A nanobody against a YcfA family protein

A histidine near the end of a helix is the landmark of this site on a YcfA family protein, offering a binder both a ring to lean on and hydrogen-bonding partners. Beside it lies a patch of leucines and phenylalanines, bordered by an acidic tail. All structures and binding outcomes here are computed, not measured.

Target: MGKYEKLLFQILRGSSDANISFSDLVKLLSHFGFEMRVKGSHHIFRKDGVEERPNLQKEGSKAKPYQVKQVRNLILKYKLGDEE

Starting nanobody: QVQLQESGGGLVQAGDSLRLSCAASGRTDDIFLAGWFRQAPGKEREFVAGIVVADGSTHYADFVKGRFTISRDNVKNTVYLQMNSLKPEDTAVYYCAAFVIYIRGGEDYISAYWGQGTQVTVSS

Backbone model:
Amino acid sequence: MGKYEKLLFQILRGSSDANISFSDLVKLLSHFGFEMRVKGSHHIFRKDGVEERPNLQKEGSKAKPYQVKQVRNLILKYKLGDEE
Amino acid sequence: QVQLQESGGGLVQAGDSLRLSCAASGRTDDIFLAGWFRQAPGKEREFVAGIVVADGSTHYADFVKGRFTISRDNVKNTVYLQMNSLKPEDTAVYYCAAFVIYIRGGEDYISAYWGQGTQVTVSS
């Protein structure tokens, strides 16, 4: 989990958005419980209780800054996780 | 599950200090990150400061510029934000957040928990 601690802070701070790996961003969404479907280069995400259904198109190894911001806003908008 | 309660907000003048507290209760043993965020009217919620539970390392947003200090009391499960040299632009609702890791079905999952927020108002 140490690598996800660093990744999470990089995303939350917003100062390194151009330097986030696309695969790491996708994996982080999976750790937050999003389901993913892949169609070509498109990675489509869904989670119960989240209105948005992000469609992230892979265009190289790094995520685009707008994709990073989209994920950051999801983390900040929703209580992400299981309810007991 | 984790419940978070912020306290310590209020109305102050520019240049004043405030100390915010965030008390965690419930299943707190798996909290791996804790932090403070803020949201001003009409703006997006933004990161202020964070602390890694395992090693105590701290992280700050660029706008903090040494004015705020995050700390944690491991015994009380309480996270603090000492805010010095407050400015009118620091006016916002301040939220505490905790990030928890857990394993389900052999996979690692992360949950984010949020407090209800405490208002900080800095008058000029």

Numbering is sequential along each chain, not an antibody scheme. At the start, the nanobody's F32, L33, F37, F47 and F99 cover the patch around target L8, F9 and L12, while its CDR3 backbone hydrogen-bonds to target H31 and L80. Each variant is made in the nanobody from the current lead and compared with it.

The first replacement, Y109R in CDR3, is superior by the score and becomes the current lead. Tyrosine rests only on target G33. Arginine keeps that contact, adds H31 and forms a salt bridge with D82, probably profiting from a positive charge beside the acidic tail. CDR2 also picks up the target's M1.

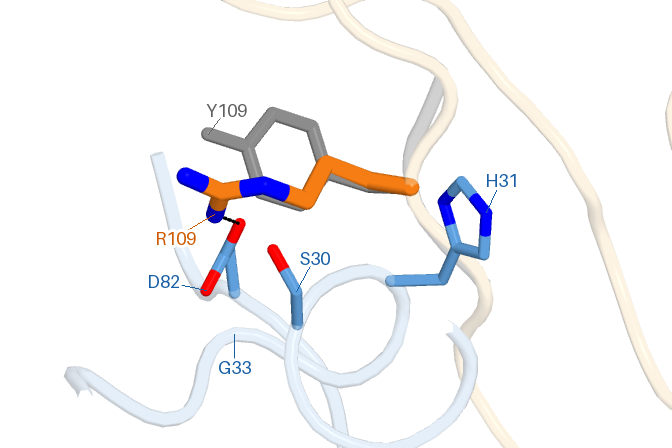
Y109R near target H31, G33 and D82, with the old side chain gray, the new one orange and the target blue. Here and below, any dashes link polar atoms that lie close in one sampled model; some don't hold up in repeat predictions, and the text doesn't count them.

With L33I in CDR1 and A112L in CDR3, the variant is superior, and both are carried forward. Isoleucine meets the same target residues as leucine: E5, L8 and F9. L112 keeps alanine's backbone bond to target L80 and reaches I75, which binder F99 relinquishes. That added nonpolar reach may help, though neither replacement is tested alone.

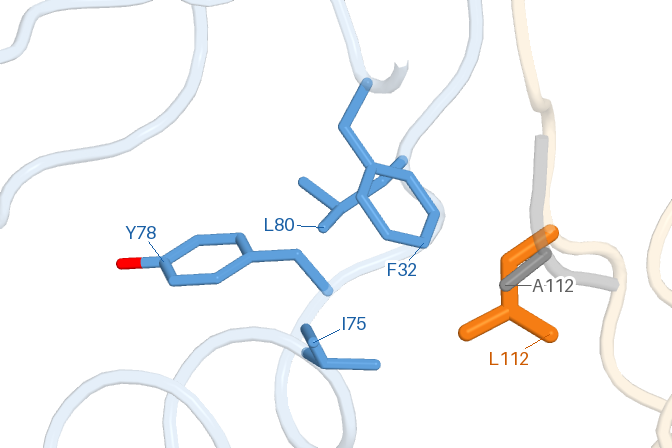
A112L with target F32, I75, Y78 and L80.

R104P and Y113V, both in CDR3, give an inferior score. Proline gives up arginine's salt bridge to target E84, and valine loses tyrosine's faint contact with E83. CDR2 also lets go of the target's M1. The missing charge pair is a plausible cost.

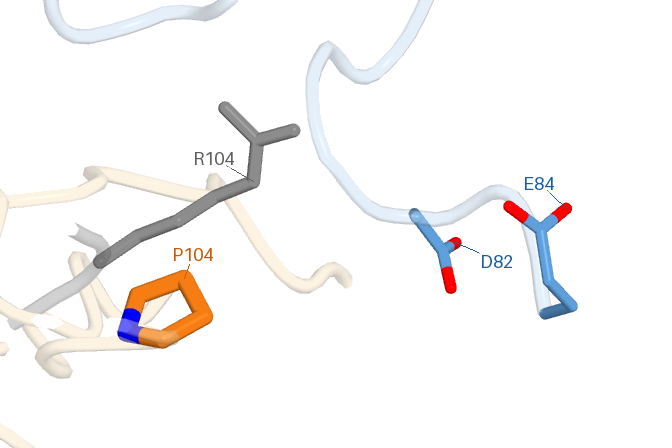
R104P beside target D82 and E84.

The CDR3 pair Y102E and I110S is far inferior, and no reliable pose emerges. In the current lead, Y102 hydrogen-bonds to the backbone of target D82, and I110 lies against Y4, H31 and F32. An acid beside the acidic tail and a small polar group among aromatic rings could each be harmful.

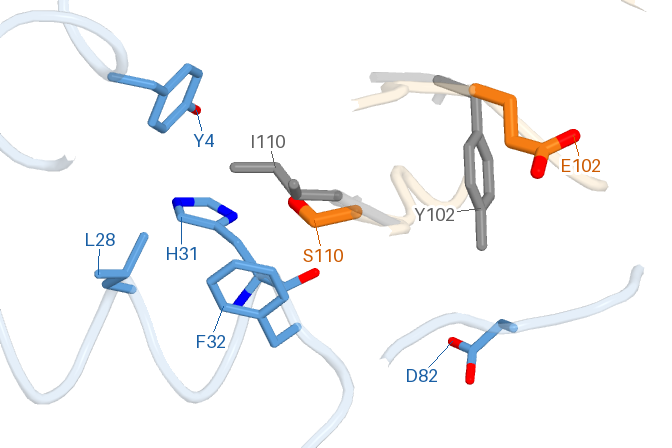
I110S and Y102E laid onto the earlier pose, near target Y4, H31, F32 and D82.

On its own, F99W in CDR3 is inferior by the score. Both rings contact target L8, L12 and F32, so the contacts leave the result unexplained. The larger indole may simply fit less comfortably.

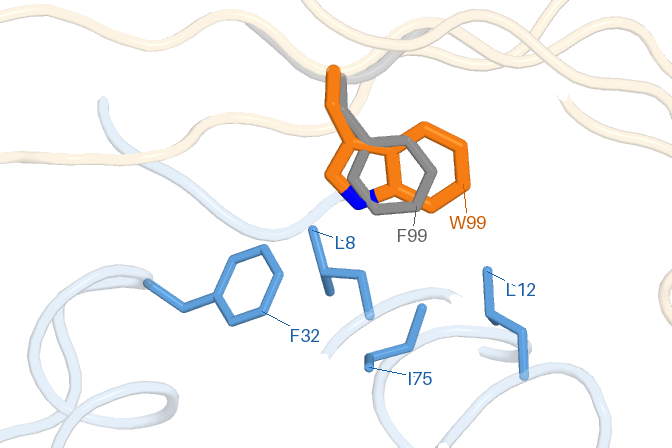
F99W against target L8, L12, F32 and I75.

Combining F32K in CDR1 with R109K and S111V in CDR3 proves far inferior. Binder F32 lies on target E5 and L8, whereas lysine only grazes E5. K109 bonds to the backbone of target S30 but lacks arginine's salt bridge to D82, so charge alone does not preserve that pairing here. V111 trades serine's bond to the target's D82 backbone for contact with G81.

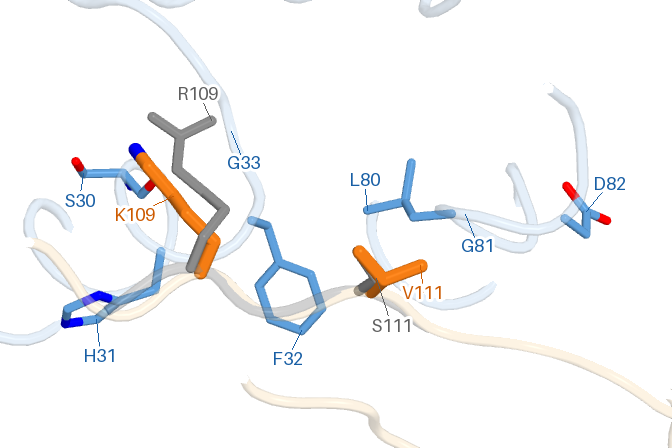
R109K and S111V near target S30, H31, G33, G81 and D82.

F32D in CDR1 with I110K in CDR3 scores as far inferior. The pose shifts, aspartate finds no lasting partner, and lysine lies by target E84 instead of the rings of Y4, H31 and F32. The backbone bond from position 110 to target H31 also goes. Charges seem poor substitutes for these two hydrophobic side chains.

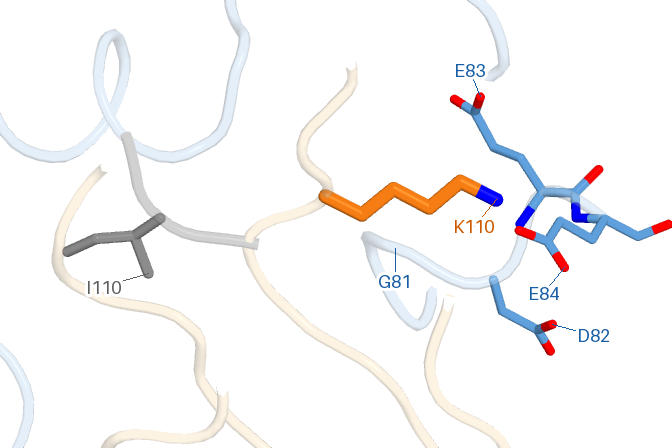
I110K near target G81, D82, E83 and E84, with the old binder laid onto the new pose.

The variant carrying F32Y in CDR1 and R104D in CDR3 is far inferior, with no dependable pose. Tyrosine adds a hydroxyl to the ring that sits on target E5 and L8, and aspartate reverses the charge that pairs with E84. Repulsion from the tail is a reasonable suspect, but the hydroxyl cannot be cleared.

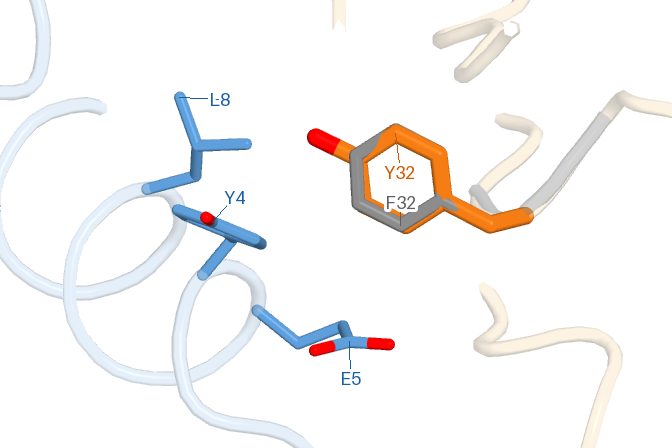
F32Y laid onto the earlier pose, beside target Y4, E5 and L8.

V52L in CDR2 and D108Y in CDR3 make an inferior variant. Valine touches target M1, E5 and F9, while the longer leucine retains only E5. Y108 keeps the backbone bond to target H31 but loses aspartate's hydrogen bond and packing with Y4. Here, more bulk apparently buys a poorer fit.

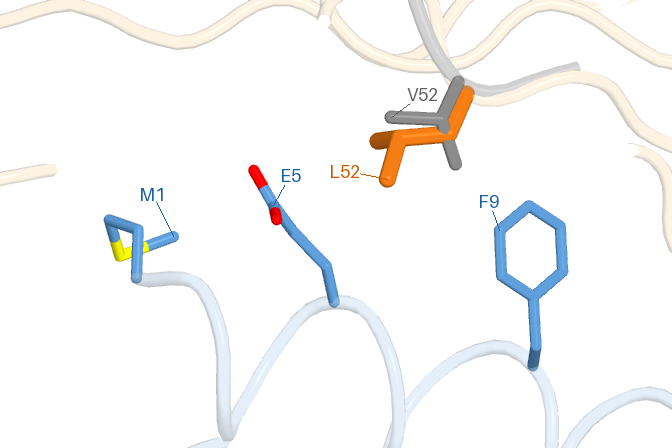
V52L beside target M1, E5 and F9.

Taken together, I51W in CDR2 and I110V and S111K in CDR3 are far inferior. I51 just brushes target F9, and tryptophan makes no stable contact. V110 holds the backbone bond to target H31, but its shorter side chain covers only F32, leaving the Y4 and H31 rings. K111 exchanges the bond to target D82 for contact with G81 and E84, without a salt bridge.

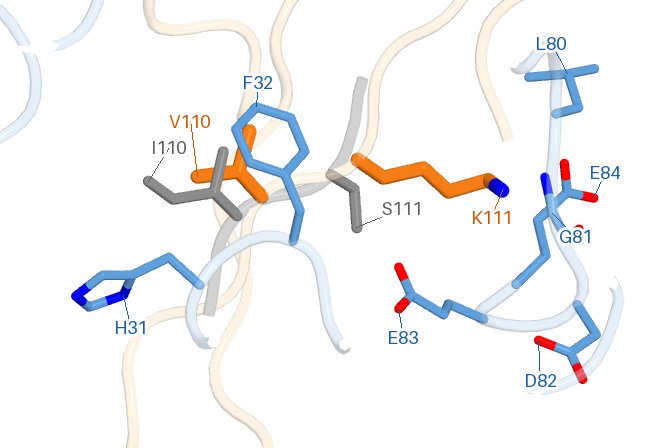
I110V and S111K near target H31, F32, G81, D82 and E84.

For D108N and S111M in CDR3, the score is inferior. Asparagine preserves the hydrogen bonds to target Y4 and H31 but no longer packs against Y4. Methionine spreads over target K79, L80, G81 and E83 at the expense of serine's bond to D82. Binder F99 also leaves target F32, so the broader contact on the tail may not repay losses elsewhere.

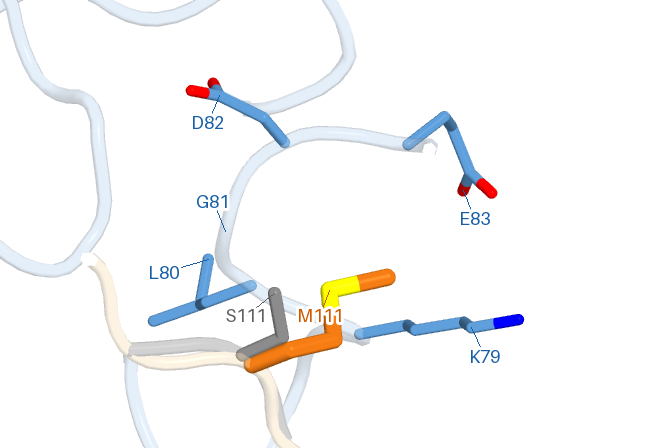
S111M along target K79, L80, G81, D82 and E83.

I33W in CDR1, joined by F99W and Y102R in CDR3, is far inferior and yields no trustworthy pose. Two large indoles replace side chains seated around target L8, which could crowd the patch. Arginine replaces the tyrosine bonded to the target's D82 backbone, and its own effect is unknown.

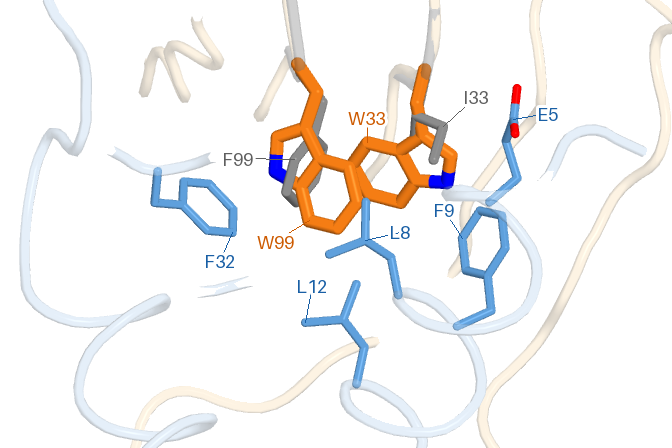
F99W and I33W laid onto the earlier pose, over target L8, F9, L12 and F32.

The score rates F32Q in CDR1 with R109T in CDR3 as far inferior. Glutamine leaves target L8 and scarcely reaches E5. Threonine, short and neutral, loses the salt bridge to target D82 and only skims H31. Both losses probably matter.

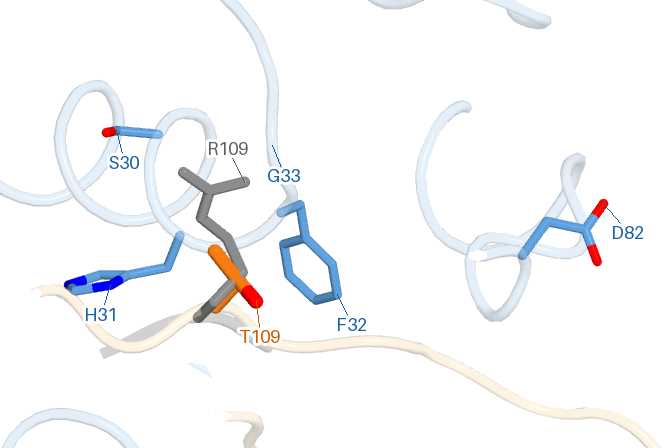
R109T near target H31, G33 and D82.

F99E alone, in CDR3, is far inferior. The pose moves, and glutamate lies by target E5 and L8, abandoning L12 and F32. Binder F32 and F47 lose hydrophobic contacts too, and framework R45 ends up near the like-charged target K79. The patch appears to need a nonpolar side chain at its center.

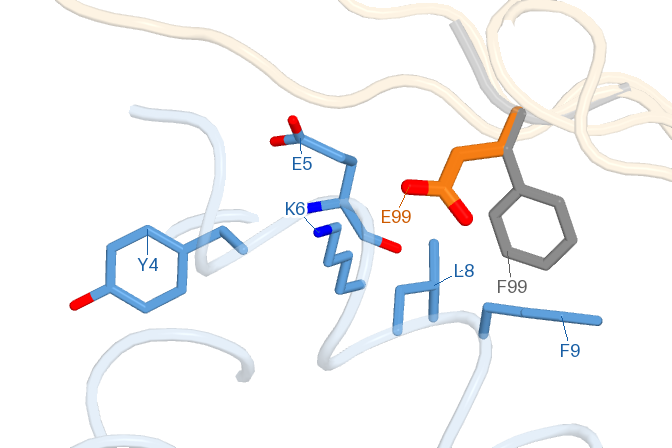
F99E near target E5, L8 and F9, with the old binder laid onto the new pose.

G50P in CDR2 plus I101G in CDR3 comes out inferior. Proline settles on target F9, which glycine hardly reaches, but binder F47 loses that same ring. G101 forfeits isoleucine's contact with target Y4 and may also loosen the loop.

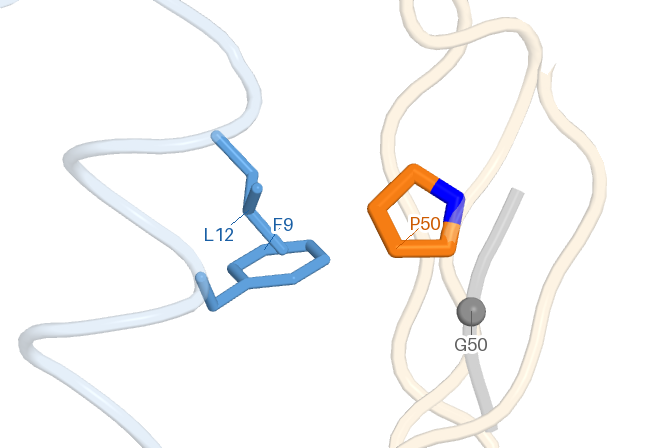
G50P beside target F9 and L12.

V52A in CDR2, with I101W and D108P in CDR3, is superior by the score, and all three pass into the current lead. Alanine keeps target M1 while releasing E5 and F9. Tryptophan extends isoleucine's contact with target Y4 onto H31. Proline drops aspartate's contacts with target Y4, but keeps the backbone bond to H31 and now packs against it as well. Fuller coverage of the histidine is a plausible gain, though the three changes are not separated.

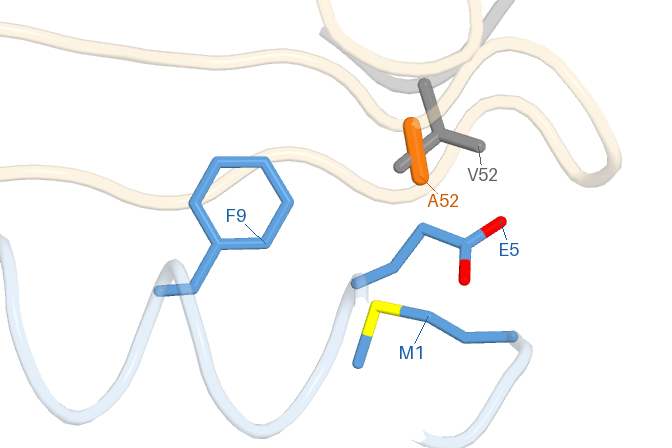
V52A beside target M1, E5 and F9.

W101P in CDR3 is inferior. Proline holds neither target Y4 nor H31, and binder A52 and D55 lose contacts with target M1. This single replacement supports a role for the indole, although proline may also distort the loop.

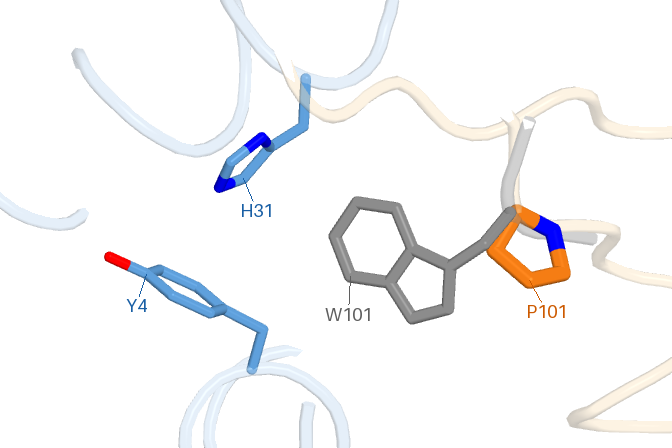
W101P near target Y4 and H31.

The CDR3 replacements P108E, S111G and L112A add up to an inferior score. Glutamate retains the backbone bond to target H31 without proline's packing. Alanine loses both target I75 and the backbone bond to L80. Serine and glycine each have only marginal contact with the tail, so the other two changes look more consequential.

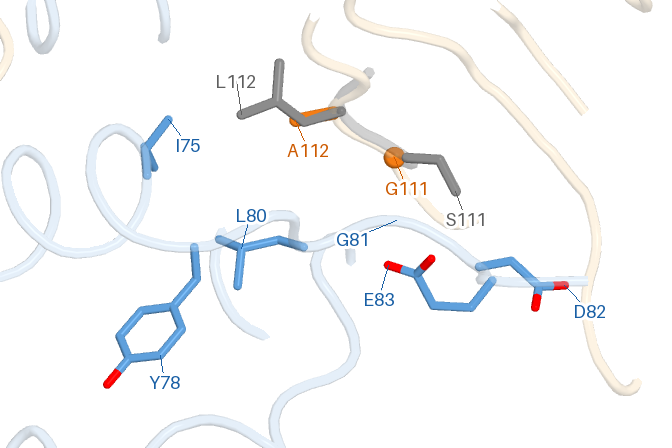
L112A and S111G near target I75, L80, G81 and D82.

With S111T and Y113L in CDR3, the result is inferior. Threonine firms up serine's faint contact with target G81. Leucine, however, lacks the hydroxyl for the hydrogen bond Y113 now makes to target E83, and only brushes K79, which may explain the decline.

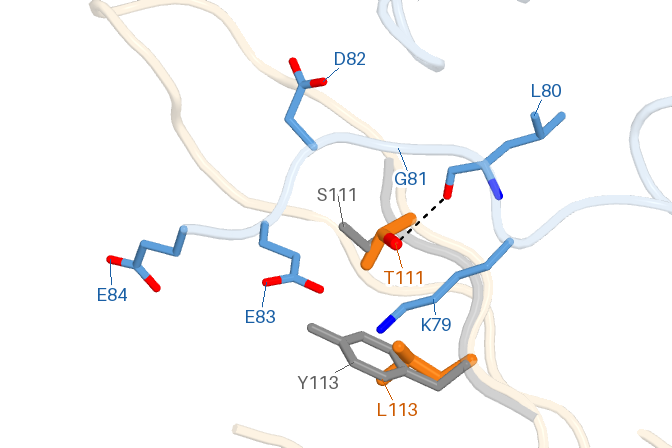
S111T and Y113L near target K79, G81 and E83.

The best design overall carries L33I, V52A, I101W, D108P, Y109R and A112L. It is far superior to the start by the score, and its interface is predicted with confidence.

Final nanobody: QVQLQESGGGLVQAGDSLRLSCAASGRTDDIFIAGWFRQAPGKEREFVAGIAVADGSTHYADFVKGRFTISRDNVKNTVYLQMNSLKPEDTAVYYCAAFVWYIRGGEPRISLYWGQGTQVTVSS

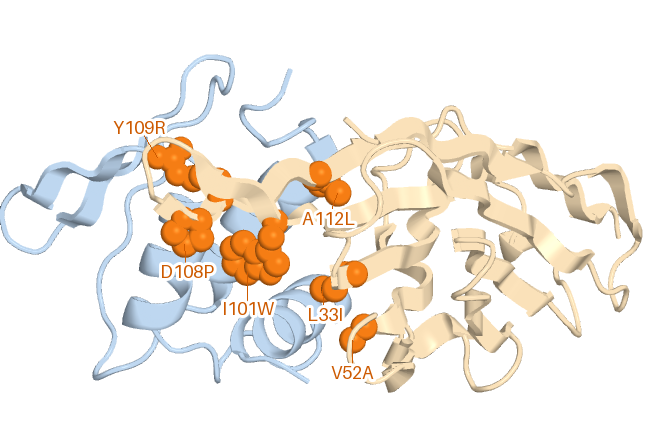
The final complex, with the target pale blue, the binder pale orange and side chains that differ from the start as orange spheres.

The predictions favor hydrophobic side chains of the right size over target L8, F9, L12, F32, I75 and L76, supplied by binder F32, I33, F37, F47, F99 and L112. Around target H31 they favor packing from binder W101, P108 and I110, with backbone hydrogen bonds from 108 and 110, and another from 112 to target L80. The acidic tail suits positive charges and hydroxyls: binder R104 and R109 pair with target D82, Y102 hydrogen-bonds to it, and R27 and Y113 engage E83. At the other edge, binder D62 pairs with target R13, and a small A52 joins D55 and H59 at target M1.

On the binder, the predictions argue against glutamate or tryptophan at 99 and proline at 101, each tested alone. Evidence from combined replacements also discourages polar or charged side chains at 32 and 110, shortening 110 or 112, removing either CDR3 arginine, and placing acids beside the target's tail.